# Swapping residues in an antibody Fv against NADH-quinone reductase

The target is NADH-quinone reductase from Alteromonadaceae, possibly a single domain of it: MNKFYFRDIENDPVVINYLEVQSFEMNVYLVLICIGQRSGLVYDNEDKPMRFYSAGQIRELFAHCHVEKSVMKHDTPYDEMIGNPPKASHSVALPFTMALPY

The starting antibody Fv is: VH: QVQLQQSGAELARPGASVKLSCKASGYTFTDYDISWVKQRTGQGLEWIGENNPYLDKTYHNEKFRGKATLTADKSSSTAYVQLSSLTSEDSAVYFCARFDDDEGRVYWGQGTLVTVSA VL: DVLMTQTPLSLPVSLGDQASISCRSSQSQQSPILRSPVEWYLQKPGQSPKLLIYKDSNRASGVPDRFSGSGSGTDFTLKISRVEAEDLGVYYCFQSTESTSTFGGGTKLEIK

The two are predicted to dock like this:
Amino acid sequence: MNKFYFRDIENDPVVINYLEVQSFEMNVYLVLICIGQRSGLVYDNEDKPMRFYSAGQIRELFAHCHVEKSVMKHDTPYDEMIGNPPKASHSVALPFTMALPY
Amino acid sequence: QVQLQQSGAELARPGASVKLSCKASGYTFTDYDISWVKQRTGQGLEWIGENNPYLDKTYHNEKFRGKATLTADKSSSTAYVQLSSLTSEDSAVYFCARFDDDEGRVYWGQGTLVTVSA
Amino acid sequence: DVLMTQTPLSLPVSLGDQASISCRSSQSQQSPILRSPVEWYLQKPGQSPKLLIYKDSNRASGVPDRFSGSGSGTDFTLKISRVEAEDLGVYYCFQSTESTSTFGGGTKLEIK
Repeated sequence: MNKFYFRDIENDPVVINYLEVQSFEMNVYLVLICIGQRSGLVYDNEDKPMRFYSAGQIRELFAHCHVEKSVMKHDTPYDEMIGNPPKASHSVALPFTMALPY
Repeated sequence: QVQLQQSGAELARPGASVKLSCKASGYTFTDYDISWVKQRTGQGLEWIGENNPYLDKTYHNEKFRGKATLTADKSSSTAYVQLSSLTSEDSAVYFCARFDDDEGRVYWGQGTLVTVSA
Repeated sequence: DVLMTQTPLSLPVSLGDQASISCRSSQSQQSPILRSPVEWYLQKPGQSPKLLIYKDSNRASGVPDRFSGSGSGTDFTLKISRVEAEDLGVYYCFQSTESTSTFGGGTKLEIK
């Protein structure tokens, strides 16, 4: 996986072929993007995966980019958290609109 | 201990197909692309393409489109390249590689020799 | 597709000489997110390539400081300040762009 620093995205209106919102507990989101053959998480200035706290925040912060396809994935960690054996990592991808409400 | 273990040497006739494997261990297979690289004896390195096992997507050098088919099996953490319609020009060593994670950690398989002879 | 033009093809040296190898990329990207850094590899006979330089100028772990990488835009250079016997082999530059990845043609570093 590549690292994509948000500061570089913020300064450059790029075409994003695929944007994936990864939803975790406590309203924490990570964003994975694909630009051509490179794919990876969006990172902050402290060299860590950038955390987002709402879908609206993600839409606003990426509004200057052209996103060709965007989805949201939810992990299903509850069964694993309550002691069930881990299953293969499966997430259901649902369409995610990048459109702003205004 | 990231390792890329490649399948053994292949001897094939012209017109046949071969499928080479690259078994990855020591990391989460879907976190990284696997690239394939060709090297004919006494020649340079040629990038064939890469497979993204997270997205199930393949990217090719146009020279190899139709010649090489890249796949991956997530359940066995194994990447494959299938070479079709073999000719003597396909005789080479084929490497798999997991390229850079921004910290200069690159891993190569040991290479697989393919010999195409009548 | 991106072309990587590597020169020279062969570089005969004496031990202790400085060596310089050039790569020119046909990709002209000014955007930080679209720009692709260059890597340098050394391959010895019968071995897989070994990474020397990544992200244009960073030495990989275990690579002596006599190796240095430089360049930006389309022109990249690998320098060896004092060639030692273990430095002999074929050097390749490599660039992974958004659409393709490409090796340079190689430079054989050999004792004259």

Numbering runs sequentially along each chain shown and follows no antibody scheme. Binder residues are marked VH or VL.

At the starting site, CDR-L1 lies against a largely hydrophobic patch around target Phe4, Ile9, Val14 and Ile35. CDR-H2 covers a strand surface bearing target Tyr18, Glu20, Leu32 and Cys34, and joins CDR-L3 at the target's Gly36–Gln37 loop. CDR-H1 and CDR-H3 reach the target's N-terminus.

All structures and outcomes here are computed predictions, so real binding may differ. Each round alters the parent sequence, meaning the best design so far.

## Round 1

Problem: What follows from VH p.Tyr54Ser + VL p.Ser31Gly? VH Tyr54 hydrogen-bonds to target Glu20 and rests against it and Leu32. VL Ser31 hydrogen-bonds to target Asp12.

Solution: The variant scores far below the parent sequence and cannot be placed reliably on the target. Serine is probably too short to replace the tyrosine's contacts, and glycine may loosen CDR-L1, but their effects cannot be separated.

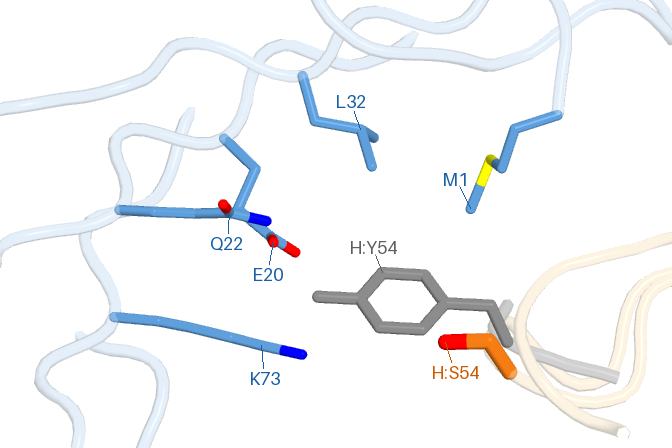
VH p.Tyr54Ser is overlaid on the parent pose, with the old side chain gray, the new one orange, and target residues including Glu20 and Leu32 blue. The close-ups each come from a single predicted structure, whose polar contacts are dashed; some don't hold up in repeat predictions, and the text doesn't count them.

## Round 2

Problem: VL Arg35 only grazes target Arg38, while VL Glu98 forms a backbone-to-backbone hydrogen bond with target Gln37. How does VL p.Arg35Ile + VL p.Glu98Ser fare?

Solution: Predicted affinity falls sharply, and no trustworthy pose emerges. The contacts do not explain this, since one is marginal and the other needs no particular side chain. A change in loop shape is possible.

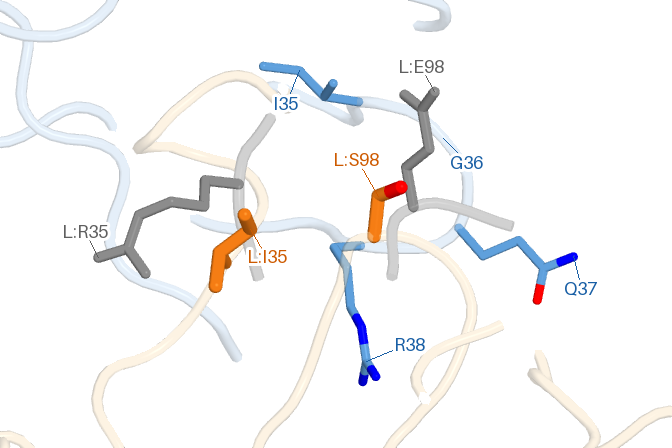
VL p.Arg35Ile + VL p.Glu98Ser appears beside target Ile35, Gly36, Gln37 and Arg38.

## Round 3

Problem: What does VH p.Leu55Pro + VL p.Thr100Leu do? VH Leu55 sits against target Tyr18 and Cys34, and the backbone of VL Thr100 hydrogen-bonds to target Gln37.

Solution: The design ranks far worse, and its placement is uncertain. Proline may distort CDR-H2 while giving up leucine's hydrophobic contact, though the VL swap could also contribute.

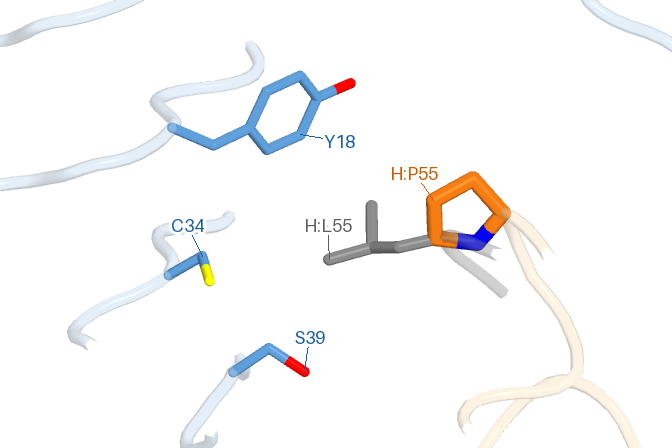
VH p.Leu55Pro is laid onto the parent pose near target Tyr18, Cys34 and Ser39.

## Round 4

Problem: VL Ser31 hydrogen-bonds to target Asp12, and the backbone of VL Leu34 to target Arg38. What happens with VL p.Ser31Ile + VL p.Leu34Ile?

Solution: The modelled interaction gets much weaker, leaving no dependable pose to inspect. Isoleucine branches close to the backbone, so adding two may strain CDR-L1. A nonpolar side chain may also be a poor neighbour for target Asp12.

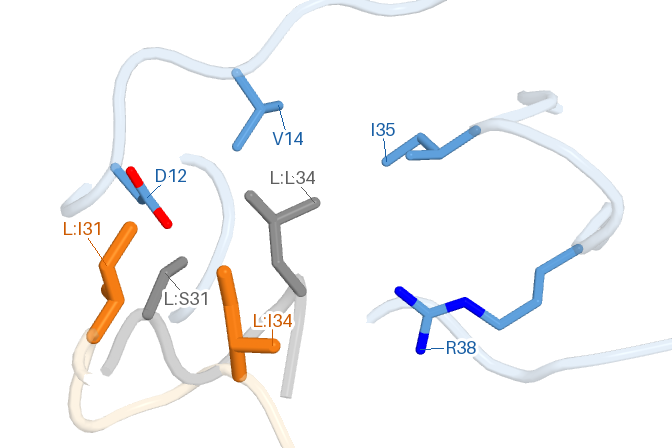
VL p.Ser31Ile + VL p.Leu34Ile is overlaid on the parent pose beside target Asp12, Val14, Ile35 and Arg38.

## Round 5

Problem: How does VL p.Ile33Phe + VL p.Glu98Ser compare with the parent sequence? VL Ile33 nestles among target Phe4, Asp8, Ile9, Asp12, Val14 and Ile35. VL Glu98 shares a main-chain hydrogen bond with target Gln37.

Solution: It scores far below, and the prediction does not settle on a convincing complex. Phenylalanine may be too bulky for the patch. However, VL p.Glu98Ser also features in the steep drop of round 2, so the ring cannot be singled out.

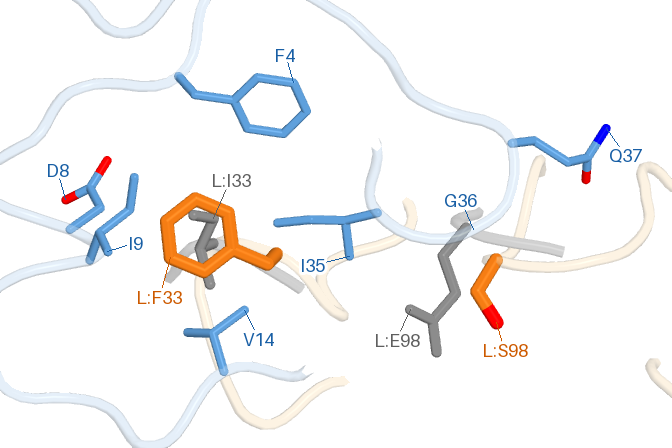
VL p.Ile33Phe + VL p.Glu98Ser is shown with target Phe4, Ile9, Val14, Ile35 and Gln37.

## Round 6

Problem: VL Glu98 and VL Thr100 both hydrogen-bond to target Gln37 through their backbones. What comes of VL p.Glu98Gln + VL p.Thr100Gln?

Solution: Predicted affinity is about unchanged, and the parent sequence stays. VL Gln98 keeps the backbone bond and leans on target Gly36, while VL Gln100 only brushes Gln37. A small gain may offset a small loss, and the negative charge at VL 98 appears dispensable.

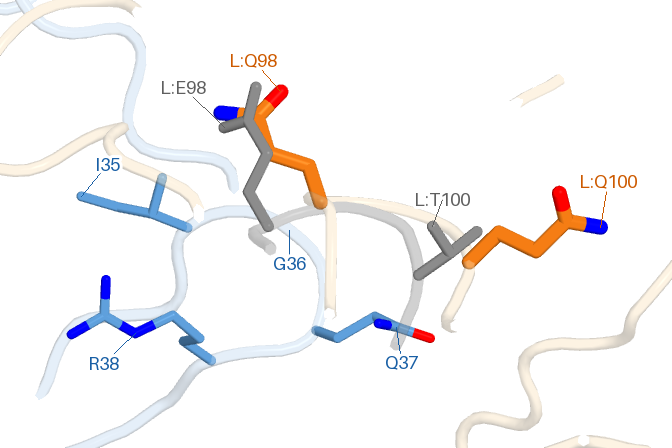
VL p.Glu98Gln + VL p.Thr100Gln is drawn alongside target Gly36, Gln37 and their neighbours.

## Round 7

Problem: What is the effect of VH p.Tyr59Arg + VL p.Ser101Asn? VH Tyr59 covers target Gly36 and Gln37 and hydrogen-bonds to the Gly36 backbone. VL Ser101 hydrogen-bonds to target Gln37.

Solution: This pair ranks far worse and yields no credible pose. Both swaps border target Gln37, so losing the ring, enlarging the serine, or both may spoil the fit around it.

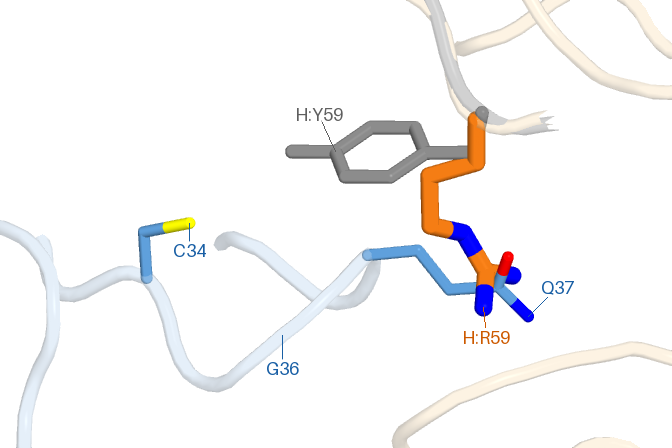
VH p.Tyr59Arg is superimposed on the parent pose near target Cys34, Gly36 and Gln37.

## Round 8

Problem: VH Tyr59 lies against target Gly36 and Gln37, with a hydrogen bond to the Gly36 backbone. What if VH p.Tyr59Phe removes its hydroxyl?

Solution: Predicted affinity rises, and this variant becomes the parent sequence. VH Phe59 loses the hydrogen bond but still covers both target residues. The ring seems to be the useful part, and the hydroxyl may cost more to strip of water than its bond repays.

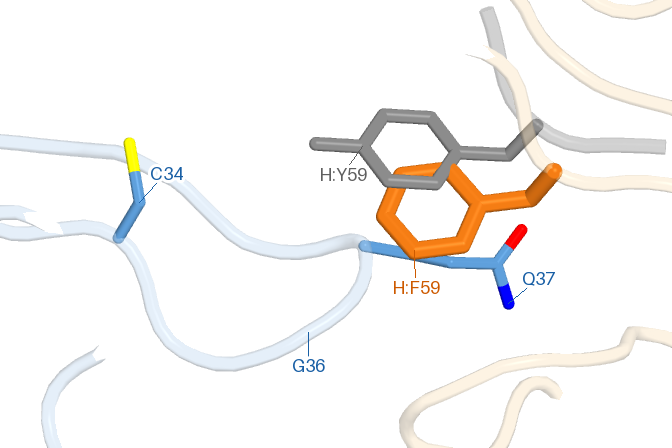
VH p.Tyr59Phe is shown with target Cys34, Gly36 and Gln37.

## Round 9

Problem: In the new parent sequence, VL Leu34 lightly touches target Ile35 and Arg38, and VL Ser99 skims target Gln37. Where does VL p.Leu34Ser + VL p.Ser99Lys rank?

Solution: It ranks about level and is not carried forward. VL Ser34 has no lasting target contact, VL Lys99 stays at the edge of target Gln37, and VH Asp102 gains a salt bridge with target Arg38. Both swapped side chains probably contribute little directly.

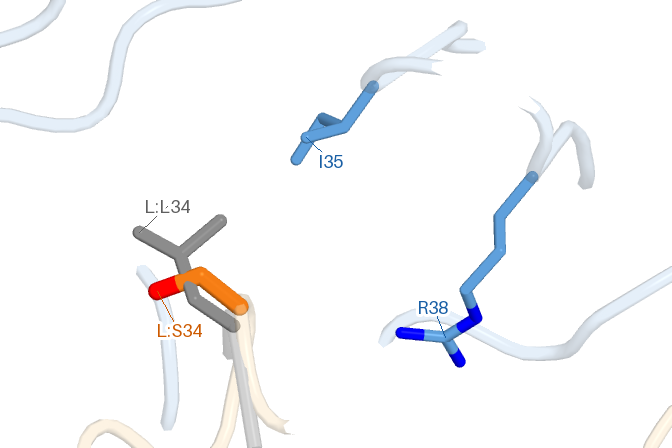
VL p.Leu34Ser appears next to target Ile35 and Arg38.

## Round 10

Problem: What results from VH p.Glu103Pro + VL p.Leu34Ile? VH Glu103 forms a salt bridge with target Lys3, and VL Leu34 grazes target Ile35 and Arg38.

Solution: The modelled interaction gets weaker. VH Pro103 has no stable target contact, although VL Ile34 now meets target Phe4, Ile35 and Arg38. The pose shifts, adding some CDR-H2 contacts but breaking the hydrogen bonds from VH Tyr54 to target Lys73 and from VH Asp102 to target Asn2. The lost salt bridge and a constrained CDR-H3 may outweigh the new packing, though the isoleucine, also present in round 4, could share the blame.

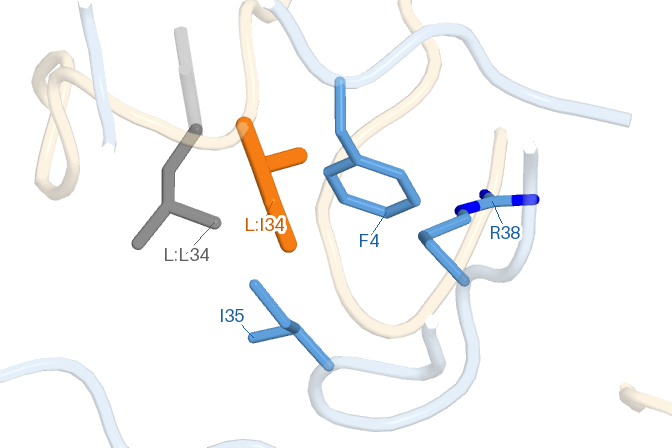
VL p.Leu34Ile is shown near target Phe4, Ile35 and Arg38, with the old binder laid onto the new pose.

## Round 11

Problem: VH Asp31 rests on target Met1, and VH Phe59 on target Gly36 and Gln37. How does VH p.Asp31Trp + VH p.Phe59Thr turn out?

Solution: It scores below the parent sequence. VH Trp31 contacts target Met1, Leu41 and Met81 and makes a main-chain hydrogen bond with Met1. VH Thr59 touches and hydrogen-bonds to target Gln37 but leaves Gly36. As the binder moves, VH Trp47 loses target Gln37 and VH Leu55 loses target Cys34. New contacts, including a bond from VH Thr30 to target Glu80, apparently fail to make up for the disturbed packing.

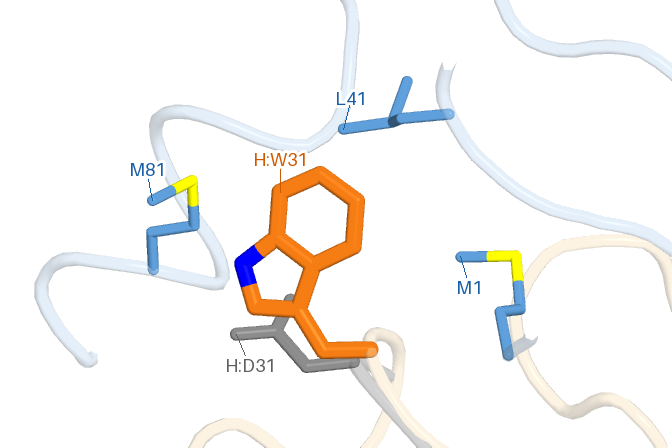
VH p.Asp31Trp is drawn with target Met1, Leu41 and Met81, the old binder overlaid on the new pose.

## Round 12

Problem: What does VH p.Tyr54Arg + VL p.Arg35Lys bring? In the parent sequence, VH Tyr54 lies against target Glu20 and hydrogen-bonds to it and Lys73. VL Arg35 just reaches target Arg38.

Solution: The modelled interaction gets stronger, and both swaps enter the parent sequence. VH Arg54 forms a salt bridge with target Glu20 and stretches over Tyr18 and Leu32, although it sits near the like-charged target Lys73. VL Lys35 has no persistent contact, and VH Tyr32 gains a hydrogen bond to the backbone of target Met1. Arginine's combination of reach and charge is the likeliest cause, but it is not tested alone.

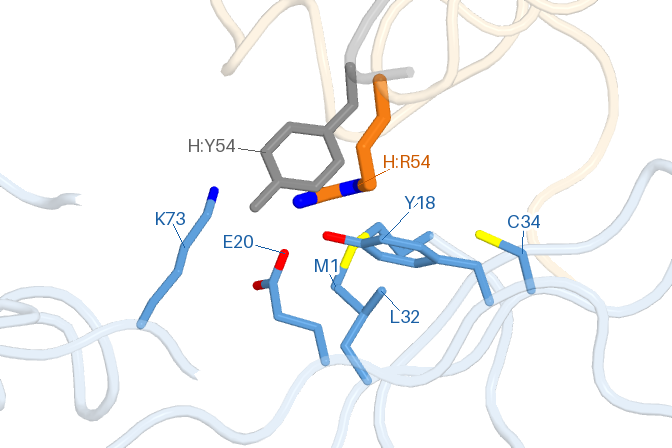
VH p.Tyr54Arg appears among target Tyr18, Glu20, Leu32 and Lys73.

## Round 13

Problem: VL Ile33 now contacts target Asp8, Ile9, Val14 and Ile35, and its backbone hydrogen-bonds to target Arg38. What does shortening it with VL p.Ile33Val do?

Solution: Predicted affinity holds roughly steady, and isoleucine stays. VL Val33 touches target Phe4, Asp8, Ile9 and Val14 but lacks the Arg38 bond. VL Leu34 takes over the contact with target Ile35, which may compensate for the smaller side chain.

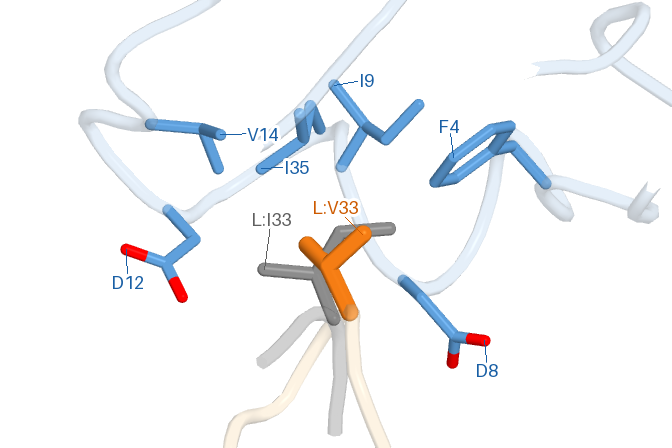
VL p.Ile33Val is shown with target Phe4, Asp8, Ile9, Val14 and Ile35.

## Round 14

Problem: How does VH p.Asp33His + VL p.Ser31Asn score? VH Asp33 has only a glancing contact with target Gln37, and VL Ser31 hydrogen-bonds to target Asp12.

Solution: It scores above the parent sequence and replaces it. VH His33 fits against target Gln37 and Ser39, hydrogen-bonding to the Gln37 backbone and to Ser39. VL Asn31 merely brushes target Asp12. The histidine probably drives the gain by filling underused space, though the pairing prevents firm credit.

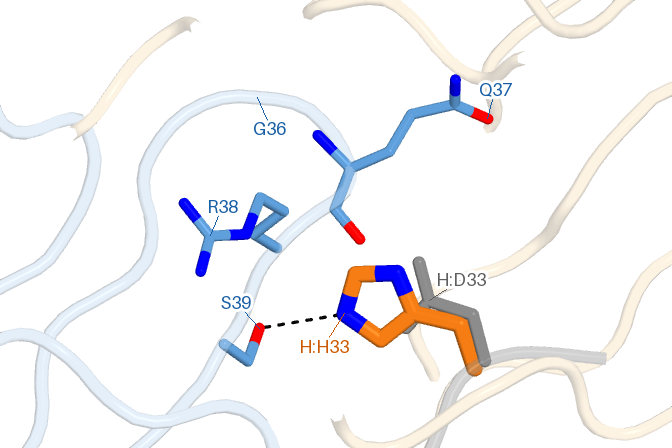
VH p.Asp33His is drawn beside target Gly36, Gln37, Arg38 and Ser39.

## Round 15

Problem: VH Asn52 skims target Cys34 and Ser39. VL Ile33 contacts target Phe4, Asp8, Ile9, Val14 and Ile35, with a backbone bond to target Arg38. What happens with VH p.Asn52Leu + VL p.Ile33Val?

Solution: The variant ranks worse and is set aside. VH Leu52 only grazes target Gly36, VL Val33 loses target Ile35 and the Arg38 bond, and VH His33 trades packing against target Ser39 for Arg38. Since valine alone is about neutral in round 13, leucine is the likelier cause, perhaps by displacing the histidine.

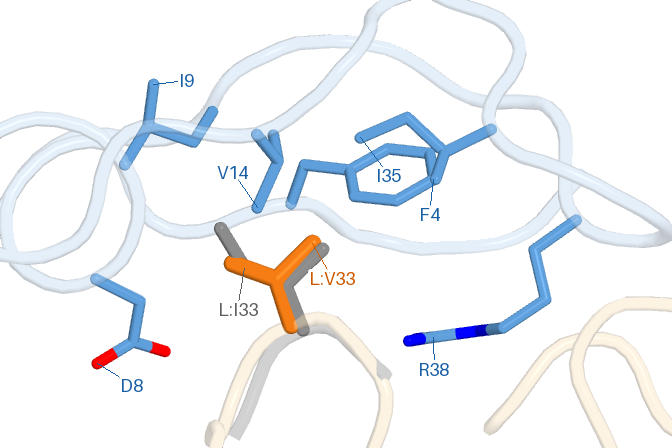
VL p.Ile33Val appears with target Phe4, Ile9, Val14, Ile35 and Arg38.

## The resulting design

The best design comes from round 14 and ranks far better than the start. It carries VH p.Asp33His + VH p.Tyr54Arg + VH p.Tyr59Phe + VL p.Ser31Asn + VL p.Arg35Lys, and its interface is predicted with confidence.

Its sequence is: VH: QVQLQQSGAELARPGASVKLSCKASGYTFTDYHISWVKQRTGQGLEWIGENNPRLDKTFHNEKFRGKATLTADKSSSTAYVQLSSLTSEDSAVYFCARFDDDEGRVYWGQGTLVTVSA VL: DVLMTQTPLSLPVSLGDQASISCRSSQSQQNPILKSPVEWYLQKPGQSPKLLIYKDSNRASGVPDRFSGSGSGTDFTLKISRVEAEDLGVYYCFQSTESTSTFGGGTKLEIK

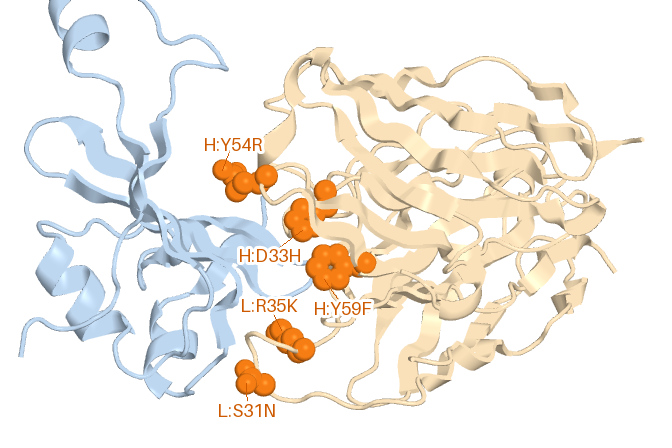
The whole final complex shows the target in pale blue and the binder in pale orange, with side chains that differ from the start as orange spheres.

## What does this target want from a binder?

The predictions favor a close enclosure of target Gln37, built from VH His33, Trp47, Glu50 and Phe59, the CDR-L3 backbone and VL Ser101. Phenylalanine at VH 59 is the only improvement isolated by a single swap. At VH 33, a ring that can hydrogen-bond appears helpful.

On the strand surface, they favor a long, positive side chain at VH 54 facing target Glu20, with hydrophobic VH Leu55 over target Tyr18 and Cys34. The patch around target Ile9 and Val14 suits isoleucine or valine at VL 33. Acidic VH Asp102 and Glu103 complement target Arg38 and Lys3.

The warnings come from paired swaps and are less certain. The predictions disfavor proline at VH 55 or 103, serine at VH 54, leucine at VH 52, and arginine or threonine at VH 59. In VL, they disfavor glycine or isoleucine at 31, phenylalanine at 33, isoleucine at 34 or 35, serine at 98, leucine at 100 and asparagine at 101. They also favor preserving the established pose over adding contacts that shift it.